Designing a minibinder against an MqsA family antitoxin

An isoleucine sits where a strand of the target gives way to a helix, and the starting 74-residue minibinder meets it with a strand and a helix of its own. The target is a type II toxin-antitoxin system antitoxin of the MqsA family from Thermophilibacter provencensis, possibly just one domain of it.

Target sequence: MFCPECGAELRETCETMREAYRGEEFFIEGIRHNQCDSCGEYMIDINDEVELTRRIHEEYARRHDLLSPAEIRSIRTSLGVSQKQFEVMLGVSSPTVSRWETGYMQQTLMADNLMRLVGQVPGAATLLMRRASVTPRKTPVIDFPPGPGASPAREA

Starting binder: MIKFKLNKPGLYYLSEEKNKLYYKRGKSELDEKARLVLVSLAILAQDMSPKETVESFKEDAEELLKDFGFEIIE

All structures and changes in binding here come from computation, not experiment. Each variant is made from, and compared with, the best design so far, called the working design. Residues belong to the binder unless identified as the target's.

Variant 1. What follows from L11→D in a loop and Y23→Q in the third strand? Result: The pair is predicted to be neutral, and the working design stands. Q23 keeps the backbone hydrogen bond to target I44 but gives up tyrosine's side-chain contacts with target I44 and E49, and R35 loses its salt bridge to that glutamate. D11 brings a like charge near target E5, while Y13 gains a hydrogen bond to it. Gains and losses may offset each other.

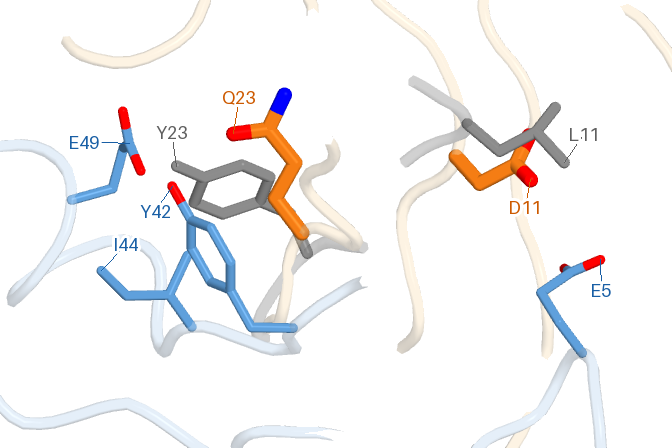
Y23→Q and L11→D with target E5, Y42, I44 and E49, showing old side chains in gray, new ones in orange and target residues in blue. The close-ups each come from a single predicted structure, whose polar contacts are dashed; a bond that most other predictions lack is treated as absent in the text.

Variant 2. How does the binder fare with K27→R in a loop and E32→R in the first helix? Result: These changes are expected to hurt and are dropped. K27 lies against target G40, while E32 hydrogen-bonds to target Y21 and forms a salt bridge with target R22. The variant cannot be placed reliably, but turning that attraction into a meeting of positive charges is a plausible cause.

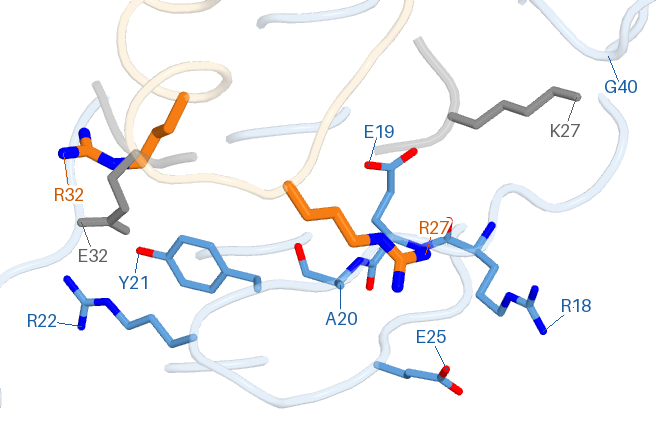
E32→R and K27→R overlaid on the working design's pose, near target Y21, R22 and G40.

Variant 3. What does L21→E do in the third strand? Result: It is predicted to diminish binding, so leucine stays. L21 both packs against target I46 and makes a backbone hydrogen bond to it. No dependable binding mode emerges with glutamate, whose charge probably suits this nonpolar neighbor poorly.

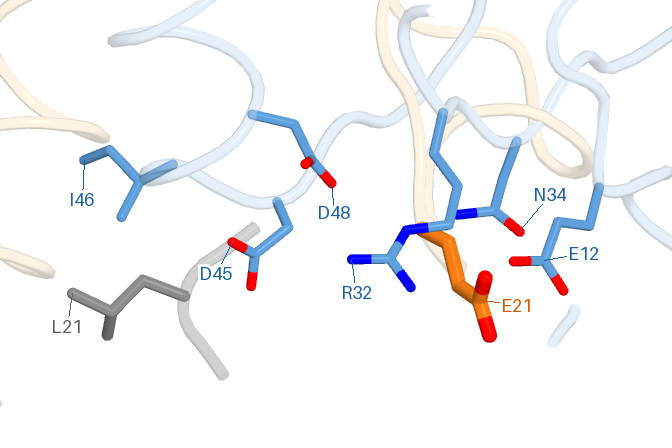
L21→E overlaid on the working design's pose, near target R32, D45 and I46.

Variant 4. What if K24→T in the third strand accompanies R35→M in the first helix? Result: The pair is computed to be strongly unfavorable and is discarded. K24 forms salt bridges with target E5 and E41, as R35 does with target E19 and E49. The new arrangement is uncertain, but neither replacement can offer these acidic patches a positive charge.

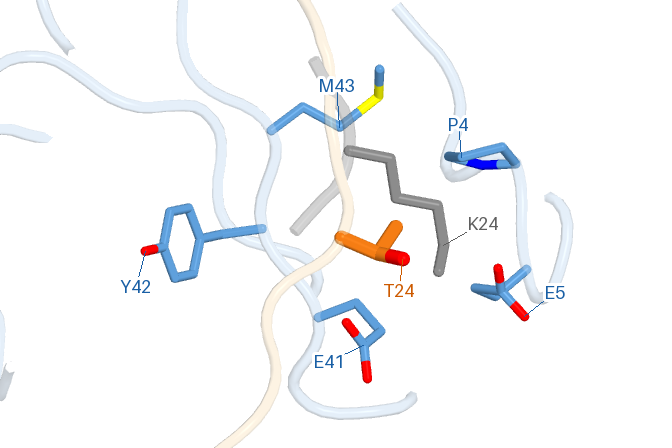
K24→T beside target P4, E5, E41 and M43.

Variant 5. What comes of V39→W and A42→L, both in the first helix? Result: They are predicted to destabilize the complex greatly, and neither is kept. V39 rests on target V50 and Y104, and A42 on target I46. The variant has no trustworthy placement, perhaps because larger side chains crowd a closely fitted helix face.

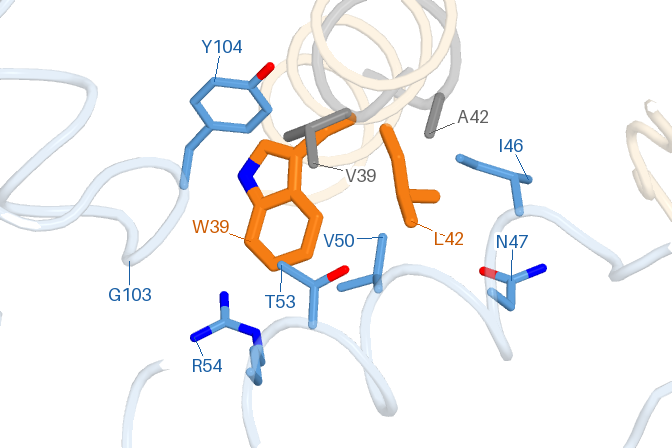
V39→W and A42→L among target I46, V50 and Y104.

Variant 6. How do R25→Y in the third strand and L41→F in the first helix affect binding? Result: Together they are expected to hurt badly and are set aside. R25 forms a salt bridge with target E19 and also packs and hydrogen-bonds with target Y42, while L41 touches target I46. Tyrosine cannot supply the salt bridge, although with no clear model of the complex, either change could be responsible.

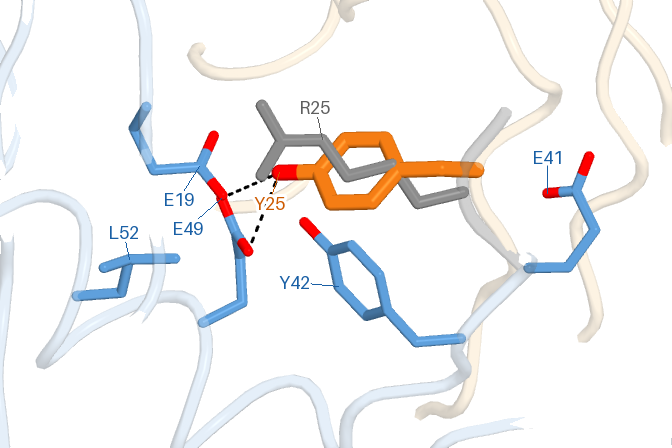
R25→Y near target E19, Y42 and E49.

Variant 7. What happens with E32→M and V39→L in the first helix? Result: The prediction is strongly deleterious, leaving the working design unchanged. Methionine lacks the charge that pairs with target R22, and leucine alters the shape presented to target V50 and Y104. Either might matter, and the variant's position on the target is unresolved.

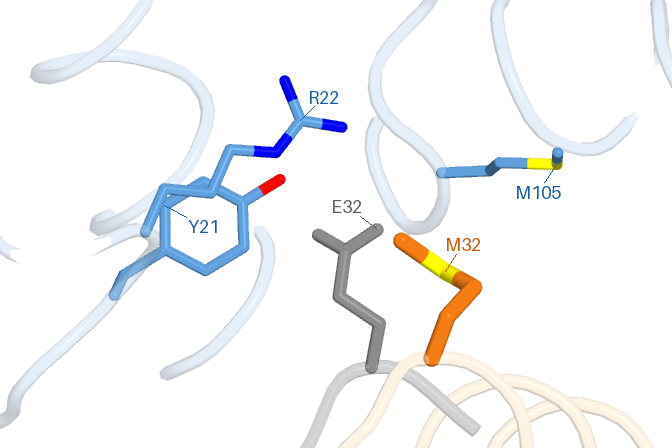
E32→M beside target Y21, R22 and M105.

Variant 8. What is the effect of Y13→I, N19→Q, K24→Q and A42→P together? Result: The set is computed to be unfavorable and goes no further. It removes the second-strand ring lying on target P4 and the lysine charge facing target E5 and E41. It also puts proline, which tends to disrupt helices, beside target I46. N19, in a loop, has no lasting contact to lose. The variant's geometry is too uncertain to apportion the loss.

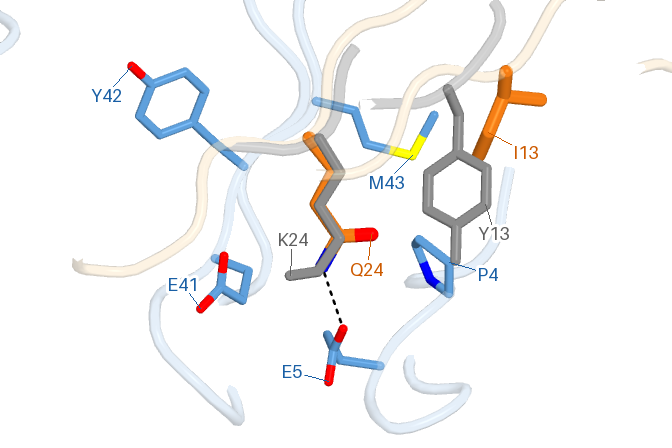
K24→Q and Y13→I near target P4, E5 and E41.

Variant 9. Where do K24→S and E32→Q lead? Result: They are predicted to diminish binding and are not adopted. Both replacements are polar but uncharged, so neither can maintain the salt bridges to target E5, E41 or R22. No reliable complex is obtained, which suggests that polarity alone is insufficient at one or both positions.

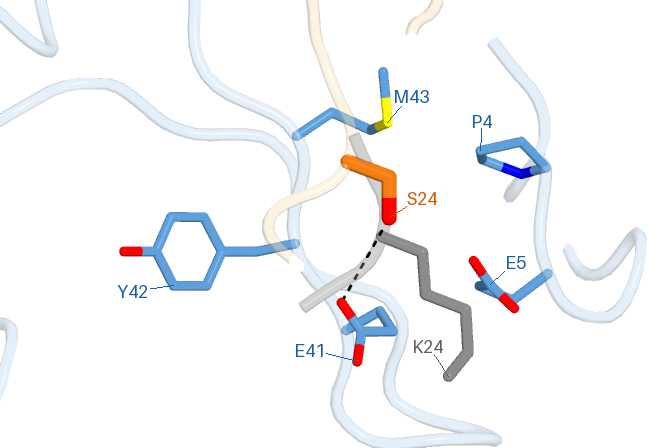
K24→S beside target P4, E5 and E41.

Variant 10. What about Y23→L in the third strand with Q46→N in the first helix? Result: The pair is predicted to boost binding and enters the working design. L23 retains the backbone bond to target I44 and the packing on target I44 and E49, so tyrosine's hydrogen bond to that glutamate appears dispensable. The shorter N46 still hydrogen-bonds to target N47, and K24 gains contact with target M43. A closer fit may explain the gain, but neither change is tested alone.

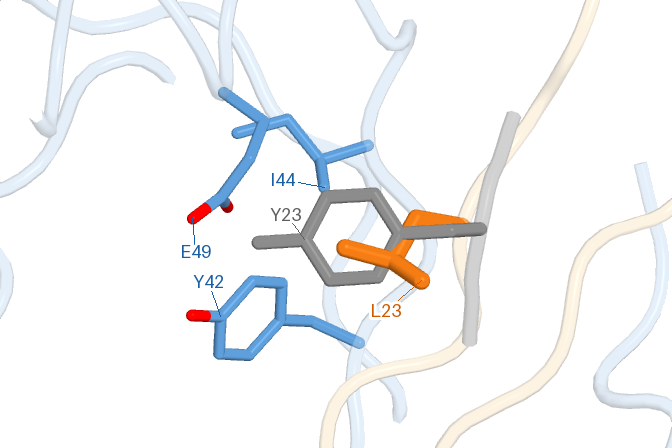
Y23→L beside target Y42, I44 and E49.

Variant 11. What does E29→F do in the loop before the first helix? Result: This change is computed to be favorable and is carried forward. E29 touches target A20 and hydrogen-bonds to the backbone of target R22. Phenylalanine gives up that bond but spreads across target R18, E19 and A20. In this setting, the broader contact seems to outweigh the lost bond.

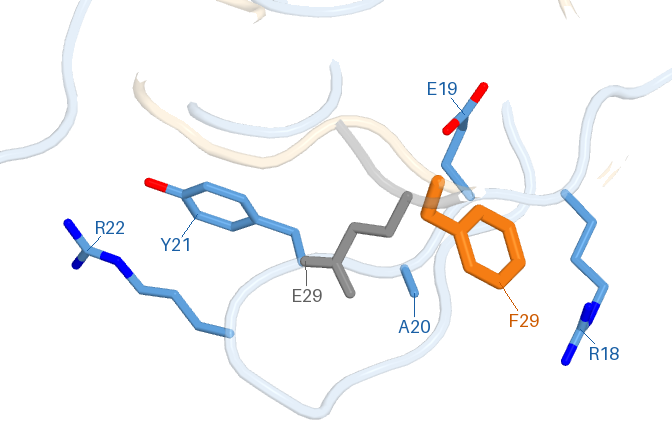
E29→F alongside target R18, E19, A20 and R22.

Variant 12. How does the design respond to L30→F in that loop plus E32→V? Result: A large destabilization of the complex is predicted, so both are dropped. L30 only grazes target E49, whereas valine at 32 forfeits the hydrogen bond to target Y21 and the salt bridge to target R22. Losing the acid is again a likely contributor, though the variant cannot be positioned with confidence.

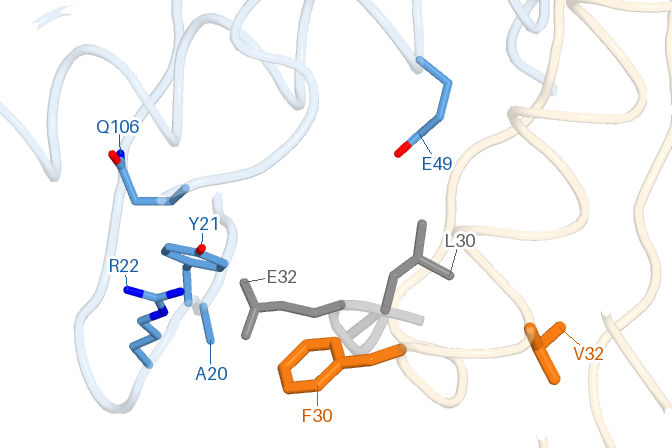
E32→V and L30→F overlaid on the working design's pose, near target Y21, R22 and E49.

Variant 13. What does L41→F do on its own? Result: It is predicted to be deleterious, and L41 remains. Leucine now only brushes target I46, while phenylalanine packs against it, and V39 gains contact with target T53. These added contacts do not explain the loss.

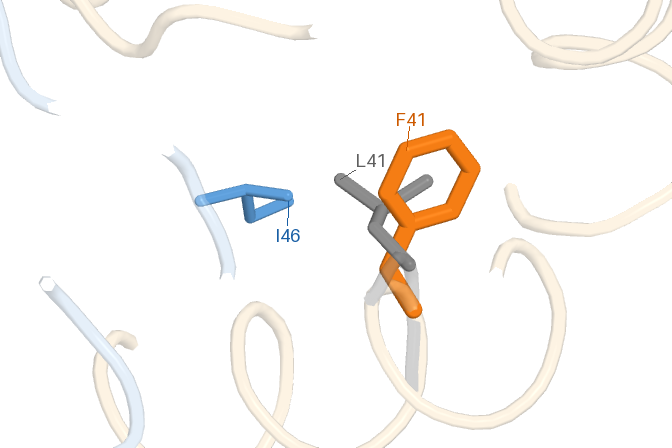
L41→F next to target I46.

Variant 14. What follows from Y13→R, K24→R, F29→L and R35→G? Result: The combination is expected to hurt severely and is discarded. Position 24 keeps its charge, but the rings lying on target P4 and on target R18 to A20 are gone. Glycine removes R35's salt bridges with target E19 and E49 and its hydrogen bond to target T53, and may loosen the helix. With the binding mode unresolved, no single cause can be assigned.

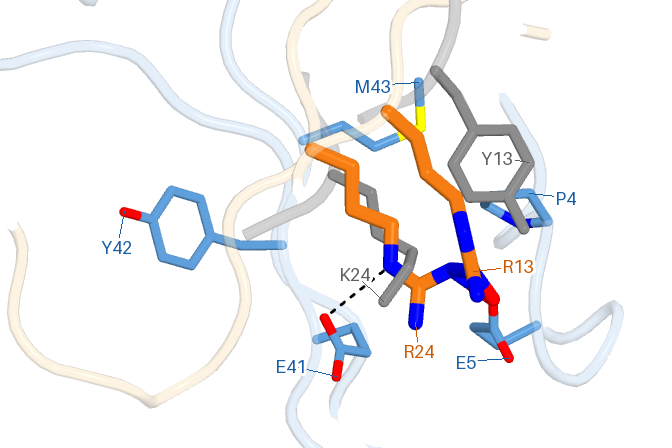
K24→R and Y13→R near target P4, E5, E41 and M43.

Variant 15. What do S15→R in the second strand and A45→F in the first helix bring? Result: They are predicted to stabilize the complex, and both join the working design. Serine makes no persistent contact, whereas the long arginine side chain reaches target M43. Position 45 has no stable target contact before or after. The new packing is a plausible source of the gain, though an indirect effect of F45 is possible.

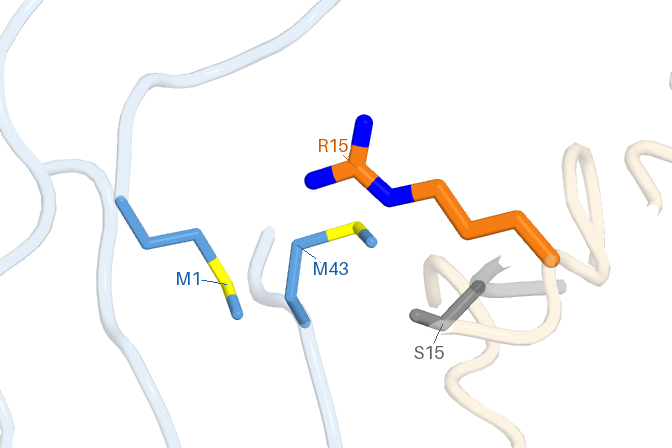
S15→R near target M1 and M43.

Variant 16. What happens with K20→P in the third strand and L38→G in the first helix? Result: The pair is computed to be highly unfavorable and is not retained. K20 only skims target D45, and L38 lightly touches target I46, E49 and V50. Such light contacts hint at damage to the binder's own structure, since proline lacks a backbone hydrogen-bond donor and glycine weakens helices. The variant yields no firm model to check this.

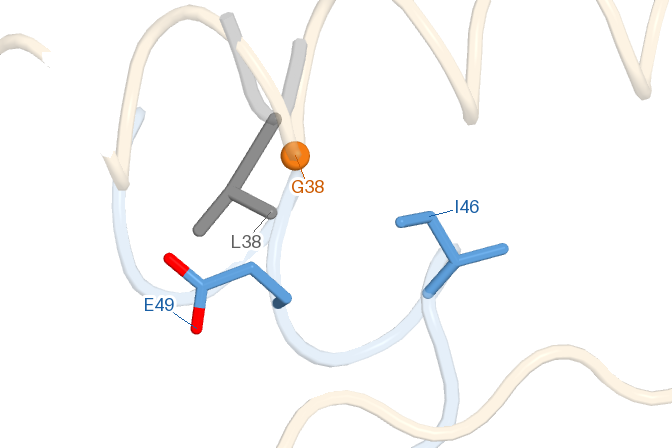
L38→G beside target I46 and E49.

Variant 17. How do R15→M, F29→E, E32→D and L64→I work together? Result: The set is predicted to be beneficial and becomes the working design. M15 still packs on target M43, suggesting that reach matters more than charge there. The restored E29 regains its bond to the backbone of target R22 and lies against target A20 and Y21. D32 preserves the hydrogen bond to target Y21 and the salt bridge to target R22. Position 64, in the second helix, stays clear of steady contact.

Elsewhere, Y13 gains packing on target E5 and R35 on target Y21, while K24 loses its salt bridge to target E5 and I43 its contact with target Y104. No one change can take the credit.

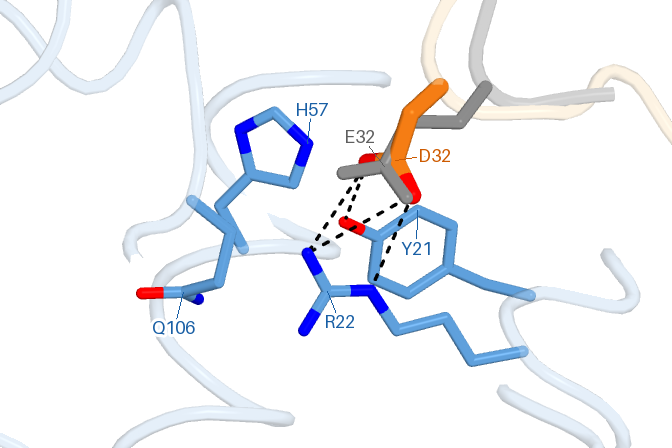
E32→D near target Y21, R22 and H57.

Variant 18. What results from L14→F, M15→Q, L21→F and A42→F? Result: These changes are predicted to diminish binding and are left out. F14 trades a light touch on target I46 for packing on target M43, which Q15 no longer holds. F21 keeps leucine's contacts with target I46, while F42 extends from that residue to target N47, V50 and Y104. L23 also gains contact with target I46, and L36 with target M105. The extra packing does not account for the outcome, though crowding or the loss of methionine might.

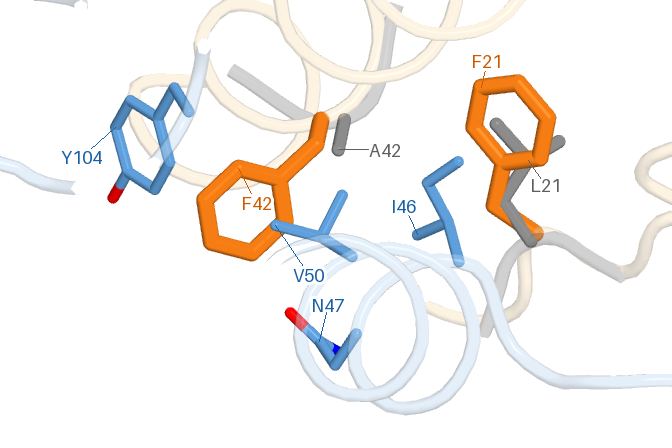
A42→F and L21→F among target I46, N47, V50 and Y104.

The best design overall is variant 17, which is predicted to bind far better than the start, with a confidently modelled interface. It carries S15→M, Y23→L, E32→D, A45→F, Q46→N and L64→I.

Final binder: MIKFKLNKPGLYYLMEEKNKLYLKRGKSELDDKARLVLVSLAILFNDMSPKETVESFKEDAEEILKDFGFEIIE

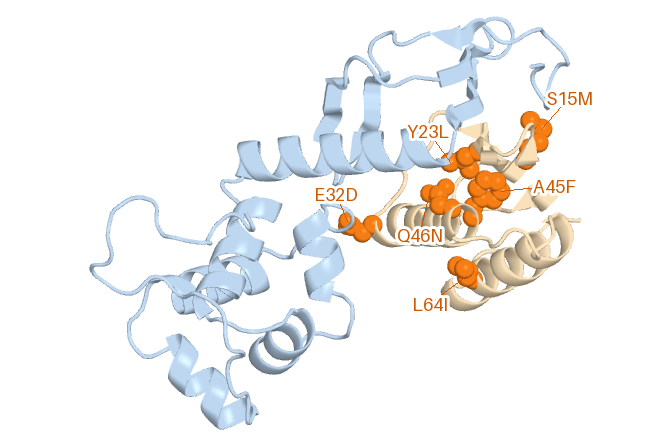
The whole final complex, with the target in pale blue, the binder in pale orange and side chains that differ from the start as orange spheres.

What does this target want from a binder? The predictions favor a strand whose backbone pairs with target Y42, I44 and I46 through binder positions 25, 23 and 21, with leucine at 21 and 23. Beside it, they favor modest nonpolar side chains at 38, 39, 41 and 42, facing the surface around target I46, V50 and Y104.

The favored designs keep K24, R25 and R35 opposite target E41, E19 and E49, and an acid at 32 opposite target Y21 and R22. They also place Y13 on target P4, a long side chain at 15 on target M43, and an amide at 46 by target N47. Position 29 accommodates either phenylalanine or glutamate, depending on the surrounding sequence.

The clearest things to avoid are glutamate at 21 and phenylalanine at 41, each computed to be unfavorable alone. From combined changes, the predictions also argue against removing the paired charges, enlarging 39 or 42, and putting proline or glycine into the binding strand or helix.